# Side-chain swaps in a minibinder against a DUF4351 domain-containing protein

The surface that the binder covers is largely helical and belongs to a DUF4351 domain-containing protein from Gammaproteobacteria. It combines an N-terminal stretch rich in aromatic and methionine side chains with later helices that mix aliphatic and charged ones. The binder has 85 residues and three helices. All structures and outcomes here are computed, and none has been tested experimentally.

Target sequence: MKTMLYERMQNWYRTAEANGKAKGEEIGEAKILVHMLEKKFGVLPASLRATIDHLDSEALLKCSEQLLTAKTVQDVFKAS

Starting binder: PSEPEEIAEEERELREFRRLLKSILADIVEDLGSGELDEREGQRAFFLMMRALERKYPRLRPKERRIVEEVFAELSAEAAEEEGQ

Backbone model:
Amino acid sequence: MKTMLYERMQNWYRTAEANGKAKGEEIGEAKILVHMLEKKFGVLPASLRATIDHLDSEALLKCSEQLLTAKTVQDVFKAS
Amino acid sequence: PSEPEEIAEEERELREFRRLLKSILADIVEDLGSGELDEREGQRAFFLMMRALERKYPRLRPKERRIVEEVFAELSAEAAEEEGQ
């Protein structure tokens, strides 16, 4: 089962690379960012969820980059 | 920096990129298997995280395809061994 899922995801990557466009189609994935944050740090305060819902696509991507190495939820939203 | 220092920095970034990517893929696979994410949501998570990795490690962009393919091959082999046991 996991093997098939990894193969499916690998095909997503290969298709996107072949097309050159798929990576930019889904800008502004606030709900996905909230999911990933809650998976890593636990349930977020309602005020923070509201803040995320209003981020533009560049801010969402920046937060997603910070999430890669963040040790606390506060690290994700620090100005750099 | 000198060429040896550039190589050492790139190797450090490669190790971190691989570590983060493996963690991201495993997490998404778990969520897909449990139903916490459907296929559309899994794709969004995967590409959001790929864009995040690319932003953080722009130096690795020319090697990205090779790295990603190697990580998928490694994870698939590990999963197949677990499933075949």

Each round applies one or more swaps to the incumbent, the best design so far.

## 1. E30->F/E41->V

The E30->F/E41->V variant's predicted affinity is about the same as that of the starting design, which remains the incumbent. Binder position 30, in helix 1, has no lasting target contact with either side chain. In helix 2, E41 rests against target I32, which the shorter valine only grazes.

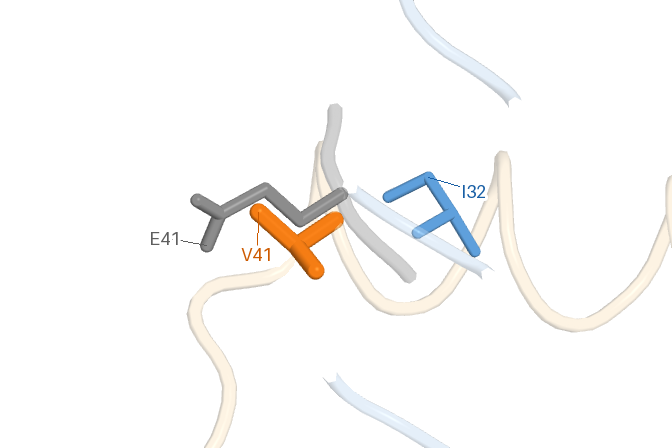
E41->V beside target I32, with the old side chain in gray, the new in orange and target residues in blue. Only one of the repeated predictions is pictured each time, with dashes for its possible hydrogen bonds; the description keeps to bonds found in a majority of the models.

## 2. E16->S

With E16->S installed, the design is expected to be an equivalent binder, and the incumbent stays. Neither side chain at this helix 1 position engages the target steadily, which probably explains why its charge is dispensable.

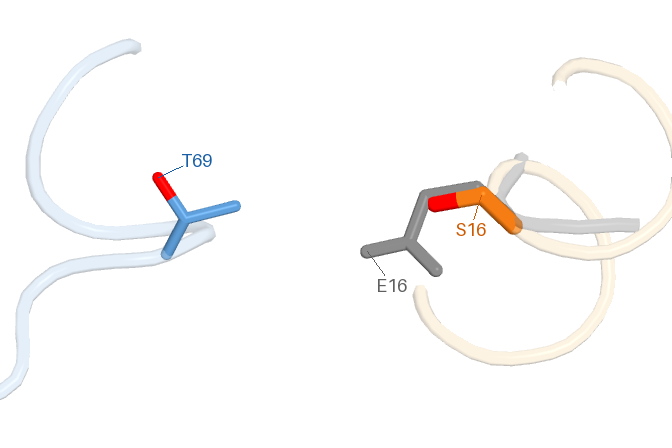
E16->S with target T69.

## 3. L75->I

L75->I pushes predicted binding upward, and the variant becomes the incumbent. In helix 3, leucine lies against target Y6, whereas isoleucine meets target M9. Helix 1 also adjusts: binder L25 gains target M9 and W12, I28 trades M9 for W12, and V29 leaves target K2 and Y6. The benefit may come from this wider hydrophobic repacking.

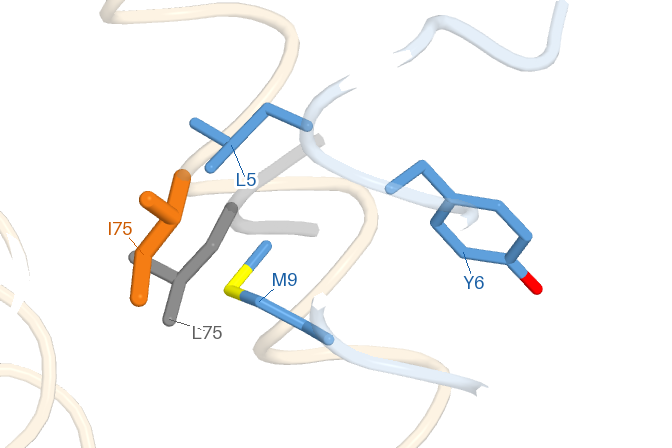
L75->I with target L5, Y6 and M9.

## 4. L48->K

For predicted binding, L48->K is very harmful and is discarded. Binder L48, in helix 2, sits against target I32 and S64, but the lysine variant yields no reliable binding arrangement. A likely cause is the cost of burying a charge where a nonpolar side chain fitted.

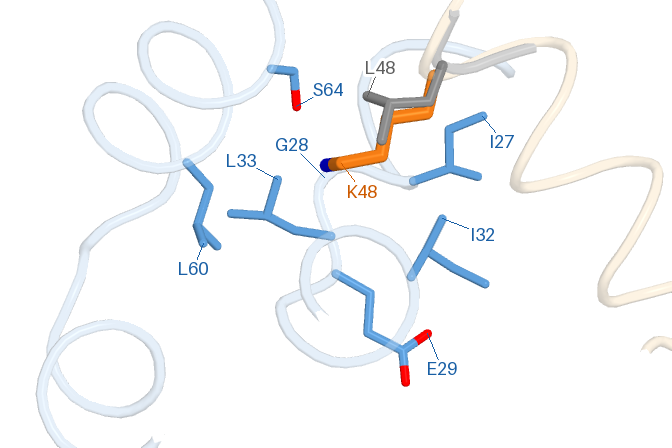
L48->K among target residues including E29, I32, L33 and S64.

## 5. Q43->K/R44->V

Modelled binding improves after Q43->K/R44->V, and both helix 2 swaps are carried forward. Lysine keeps the glutamine's contact with target W12 but gives up its hydrogen bond to target T15. Arginine lay against target I32, and valine touches target E26 and E29 as well. Helix 1 repacks again, withdrawing from target W12. A compact nonpolar residue may suit the I32 surface, but neither swap is tested alone.

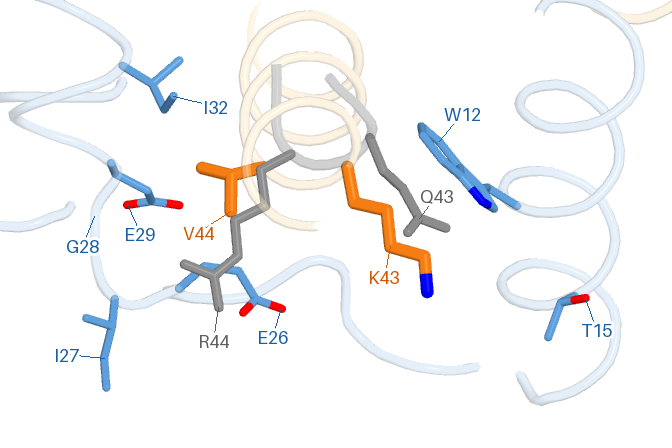
Q43->K/R44->V with target residues including W12, T15, E26, E29 and I32.

## 6. E54->R

The E54->R variant's predicted affinity is higher than the incumbent's, so it takes over. The helix 2 glutamate has no stable partner, while arginine forms a salt bridge with target E17. Binder E64 gains a hydrogen bond to target Y13, though it also comes close to the like charge of E17. The swap plausibly eases an excess of negative charge in this region.

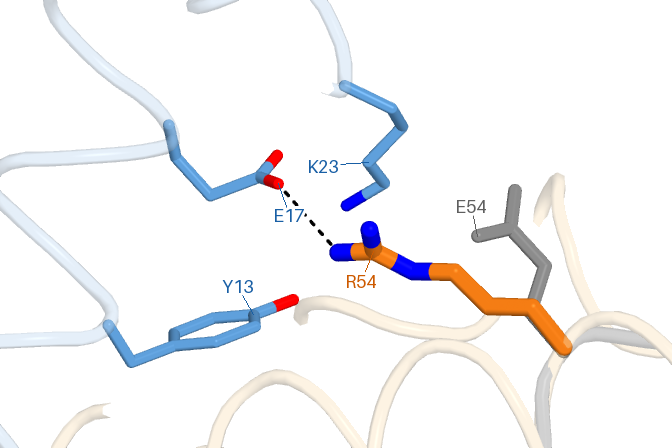
E54->R with target Y13, E17 and K23.

## 7. R51->G

With R51->G installed, the design is predicted to be an inferior binder and is set aside. Binder R51, in helix 2, forms a salt bridge with target E29, whereas glycine merely brushes target L61. Both the lost ion pair and glycine's poor helix propensity could contribute.

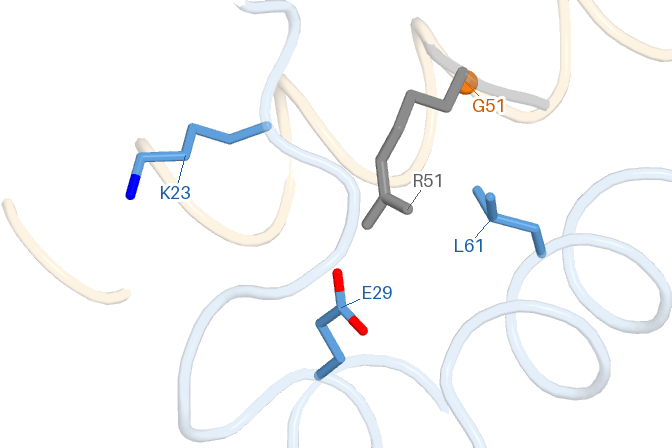
R51->G with target K23, E29 and L61.

## 8. V29->A

V29->A leaves computed binding essentially where it was, and valine stays. Alanine at this helix 1 position still touches target L5 and Y6, although it no longer reaches K2. Binder L25 picks up target M9 as F46 releases it. A smaller nonpolar side chain appears sufficient here.

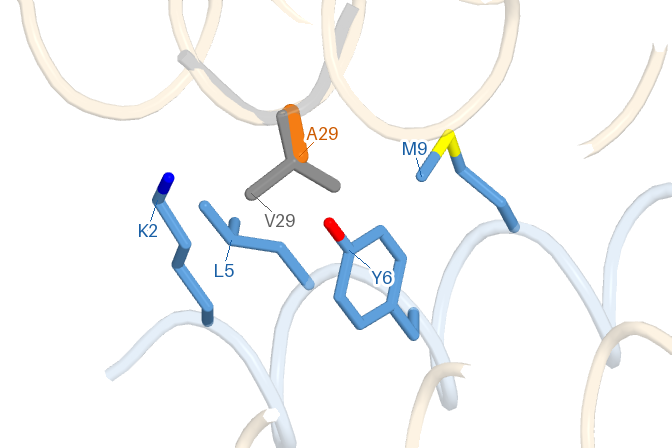
V29->A with target K2, L5, Y6 and M9.

## 9. E69->A

For predicted binding, E69->A is inconsequential and is not retained. Binder E69, in helix 3, makes a hydrogen bond to target Q10 and a salt bridge with R14, while alanine scarcely reaches Q10. Such polar contacts compete with water and may be worth little. A new salt bridge from binder R61 to target E17 could also compensate.

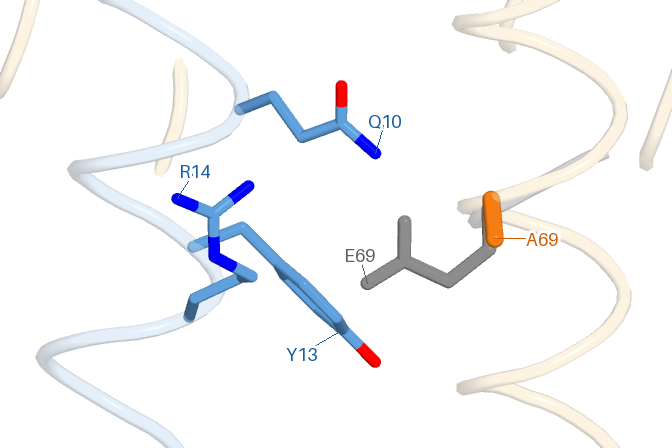
E69->A with target Q10, Y13 and R14.

## 10. R40->V

Modelled binding deteriorates sharply after R40->V, so arginine stays. This helix 2 residue only skims target I27, and valine has no regular contact. The salt bridge between binder E36, in the preceding loop, and target K39 disappears. The direct contacts do not explain so large a loss.

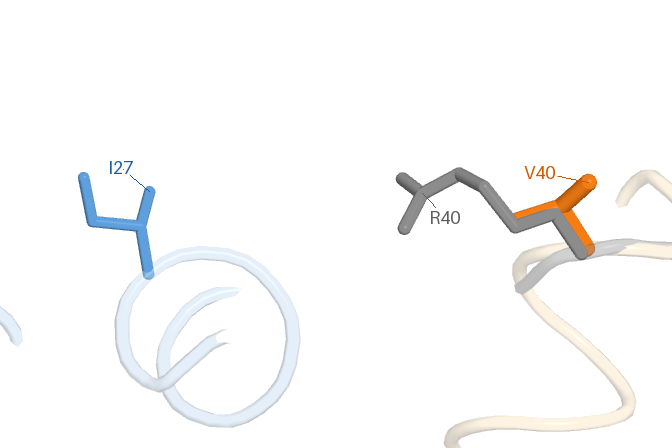
R40->V with target I27.

## 11. E82->Q

The E82->Q variant's predicted affinity matches the incumbent's, and the swap is dropped. Neither residue, near the end of helix 3, holds a target contact. Salt bridges appear from binder R40 and R61 to target E25 and E17, respectively, without evident benefit.

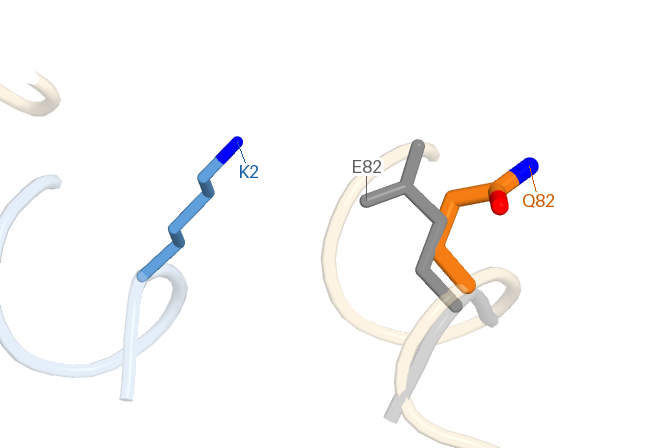
E82->Q with target K2.

## 12. L48->I

With L48->I installed, the design is expected to bind less well, and leucine is kept. In the incumbent, this helix 2 leucine lies on target S64. Isoleucine instead meets target E29, I32 and M36, while binder F47 loses target Y13. Branching close to the backbone may disturb the helix's seating. Taken with round 4, this suggests that shape matters here as well as hydrophobicity.

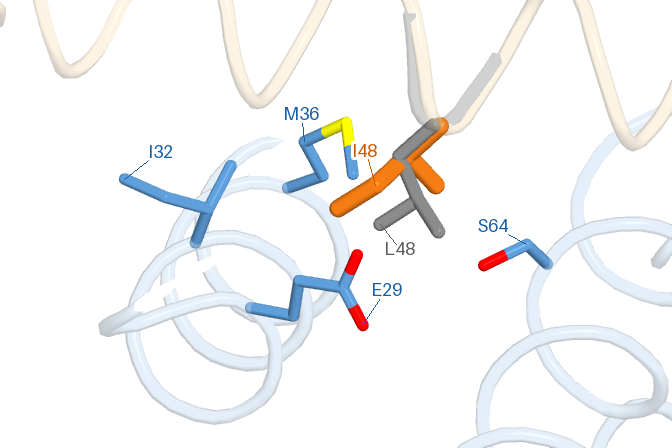
L48->I with target E29, I32, M36 and S64.

## 13. E83->L

E83->L pushes predicted binding steeply downward and is rejected. At the end of helix 3, binder E83 rests on target M1 and hydrogen-bonds to the backbone of K2 and T3 and to the T3 side chain, much like a helix cap. Leucine cannot make these bonds and hardly touches M1 and T3. Binder F47 and A79 also lose target Y13 and Y6, respectively, so the penalty may reflect broader loosening rather than the hydrogen bonds alone.

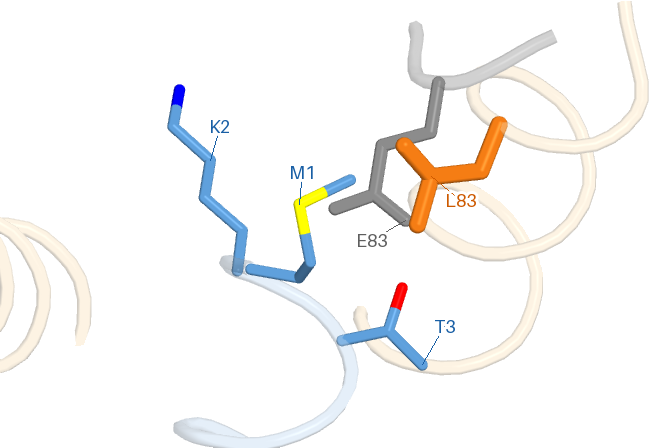
E83->L with target M1, K2 and T3.

## 14. A52->R/E69->D

For predicted binding, A52->R/E69->D is severely harmful, and neither swap is kept. Binder A52, in helix 2, nestles against target S64, E65 and L68, and E69 pairs with target Q10 and R14. The variant cannot be placed on the target with confidence. Since position 69 tolerates alanine, crowding by arginine at 52 is the likelier cause, although the swaps are not separated.

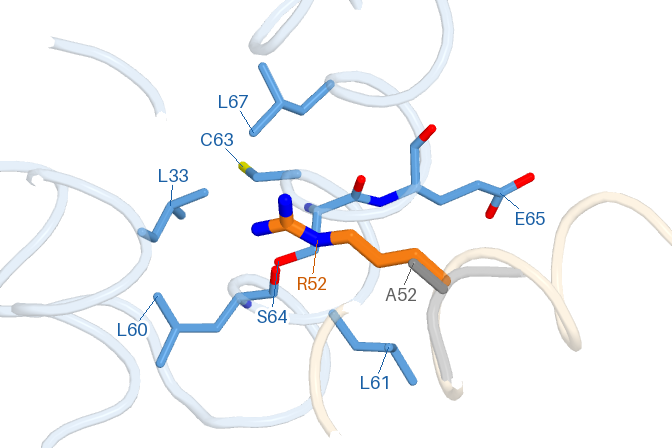
A52->R laid onto the earlier design's pose, with target residues including L61, S64 and E65.

## 15. V29->W

Computed binding falls markedly after V29->W, and the incumbent stands. In helix 1, valine touches target K2, L5 and Y6, while tryptophan meets L5, Y6 and M9. The binder shifts, and its E36 and L37 lose target K39 and H35, respectively. Given that alanine is tolerated, the indole ring is probably too bulky for the site.

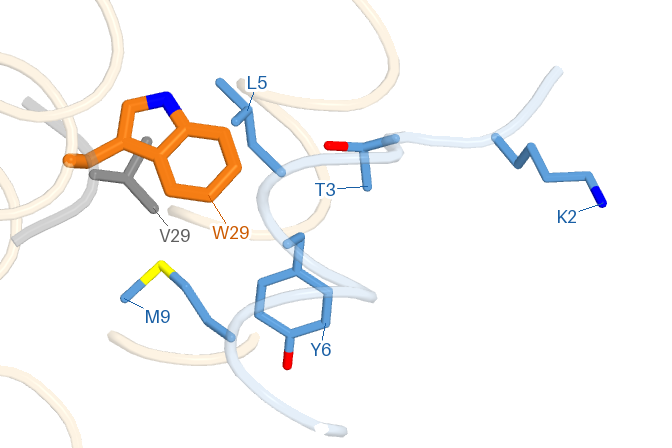
V29->W with target K2, T3, L5, Y6 and M9.

## 16. K56->R/I75->L

The K56->R/I75->L variant's predicted affinity is comparable to the incumbent's, and it is not adopted. In helix 2, arginine lies against target E65 and L68 just as lysine does. At position 75 in helix 3, the incumbent's isoleucine now touches target Y6, as does the restored leucine. The advantage seen in round 3 may therefore depend on its surroundings, or arginine may offset its loss.

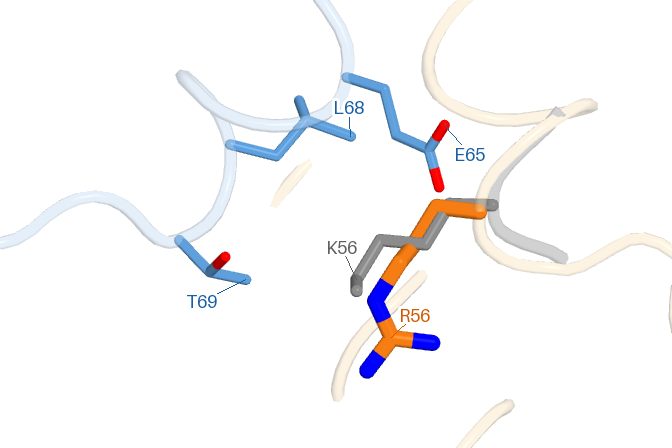
K56->R with target E65, L68 and T69.

## 17. R54->L

With R54->L installed, the design is predicted to be an equivalent binder, and arginine remains. Leucine at this helix 2 position forfeits the salt bridge to target E17 and finds no lasting replacement. The gain in round 6 thus seems to owe more to removing glutamate than to forming an ion pair.

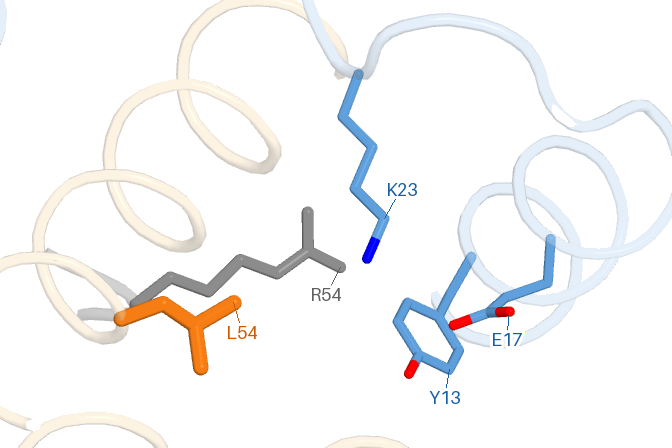
R54->L with target Y13, E17 and K23.

## 18. E69->A/E83->M

E69->A/E83->M moves predicted binding neither up nor down, leaving the incumbent in place. In helix 3, alanine again sheds the bonds to target Q10 and R14, and binder R61 again pairs with target E17. Methionine loses the hydrogen bonds to target K2 and T3 and only grazes M1, so those bonds are not indispensable. Its flexibility, or the accompanying alanine, might explain the contrast with leucine in round 13, but the contacts do not settle this.

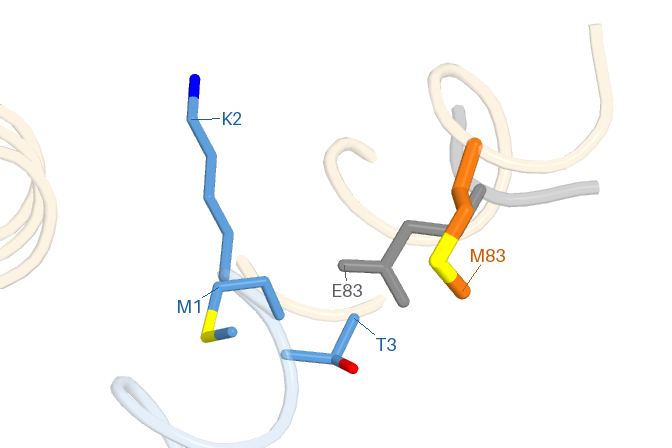
E83->M with target M1, K2 and T3.

## 19. F46->H

For predicted binding, F46->H is strongly detrimental and is discarded. Binder F46, in helix 2, fits among target M9, W12 and Y13, whereas histidine makes only glancing contact with target A16. The binder moves, and its L25, I28 and V29 lose contacts along the target's first helix. A smaller, more polar ring probably cannot anchor this hydrophobic cluster.

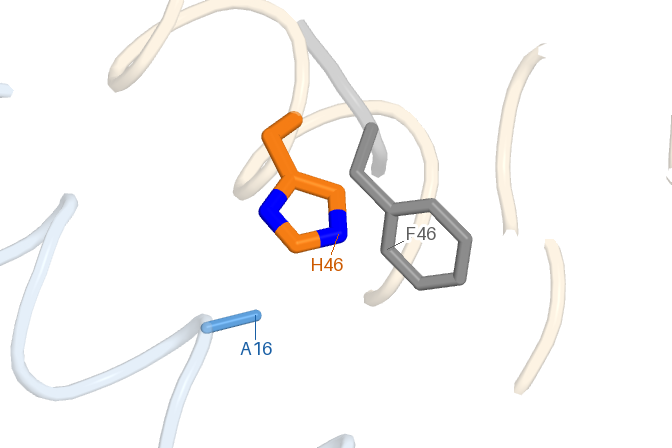
F46->H with target A16, the old binder laid onto the new pose.

## The resulting design

The best design overall is the incumbent from round 6, carrying Q43->K/R44->V/E54->R/L75->I. It is predicted to bind far better than the starting design, and its interface is modelled with confidence.

Final binder: PSEPEEIAEEERELREFRRLLKSILADIVEDLGSGELDEREGKVAFFLMMRALRRKYPRLRPKERRIVEEVFAEISAEAAEEEGQ

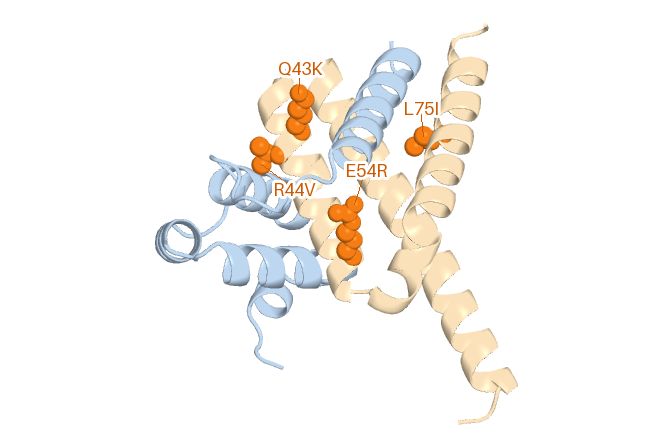
The whole final complex, with the target in pale blue, the binder in pale orange and side chains that differ from the start as orange spheres.

## What the target wants from a binder

The predictions favor a closely fitted nonpolar core centered on binder helix 2. Position 46 is best served by phenylalanine against target M9, W12 and Y13, and position 48 by leucine against target S64. Position 29 needs a small nonpolar residue beside target L5 and Y6, and position 52 probably needs to stay small beside target S64, E65 and L68. Isoleucine at 75, near target Y6, is favored in at least one context, and lysine at 43 with valine at 44 is favored as a pair against target W12 and I32.

Among polar positions, the predictions favor arginine at 51 opposite target E29, arginine at 40 for unclear reasons, and a non-acidic residue at 54 near target E17. Glutamate at 83 suits the target's N-terminus, though methionine is tolerated alongside alanine at 69. Binder positions 16, 30, 41, 69 and 82 accept the neutral residues tried.

The changes they disfavor are tryptophan at 29, valine at 40, histidine at 46, lysine or isoleucine at 48, glycine at 51, leucine at 83 and, probably, a bulky residue at 52.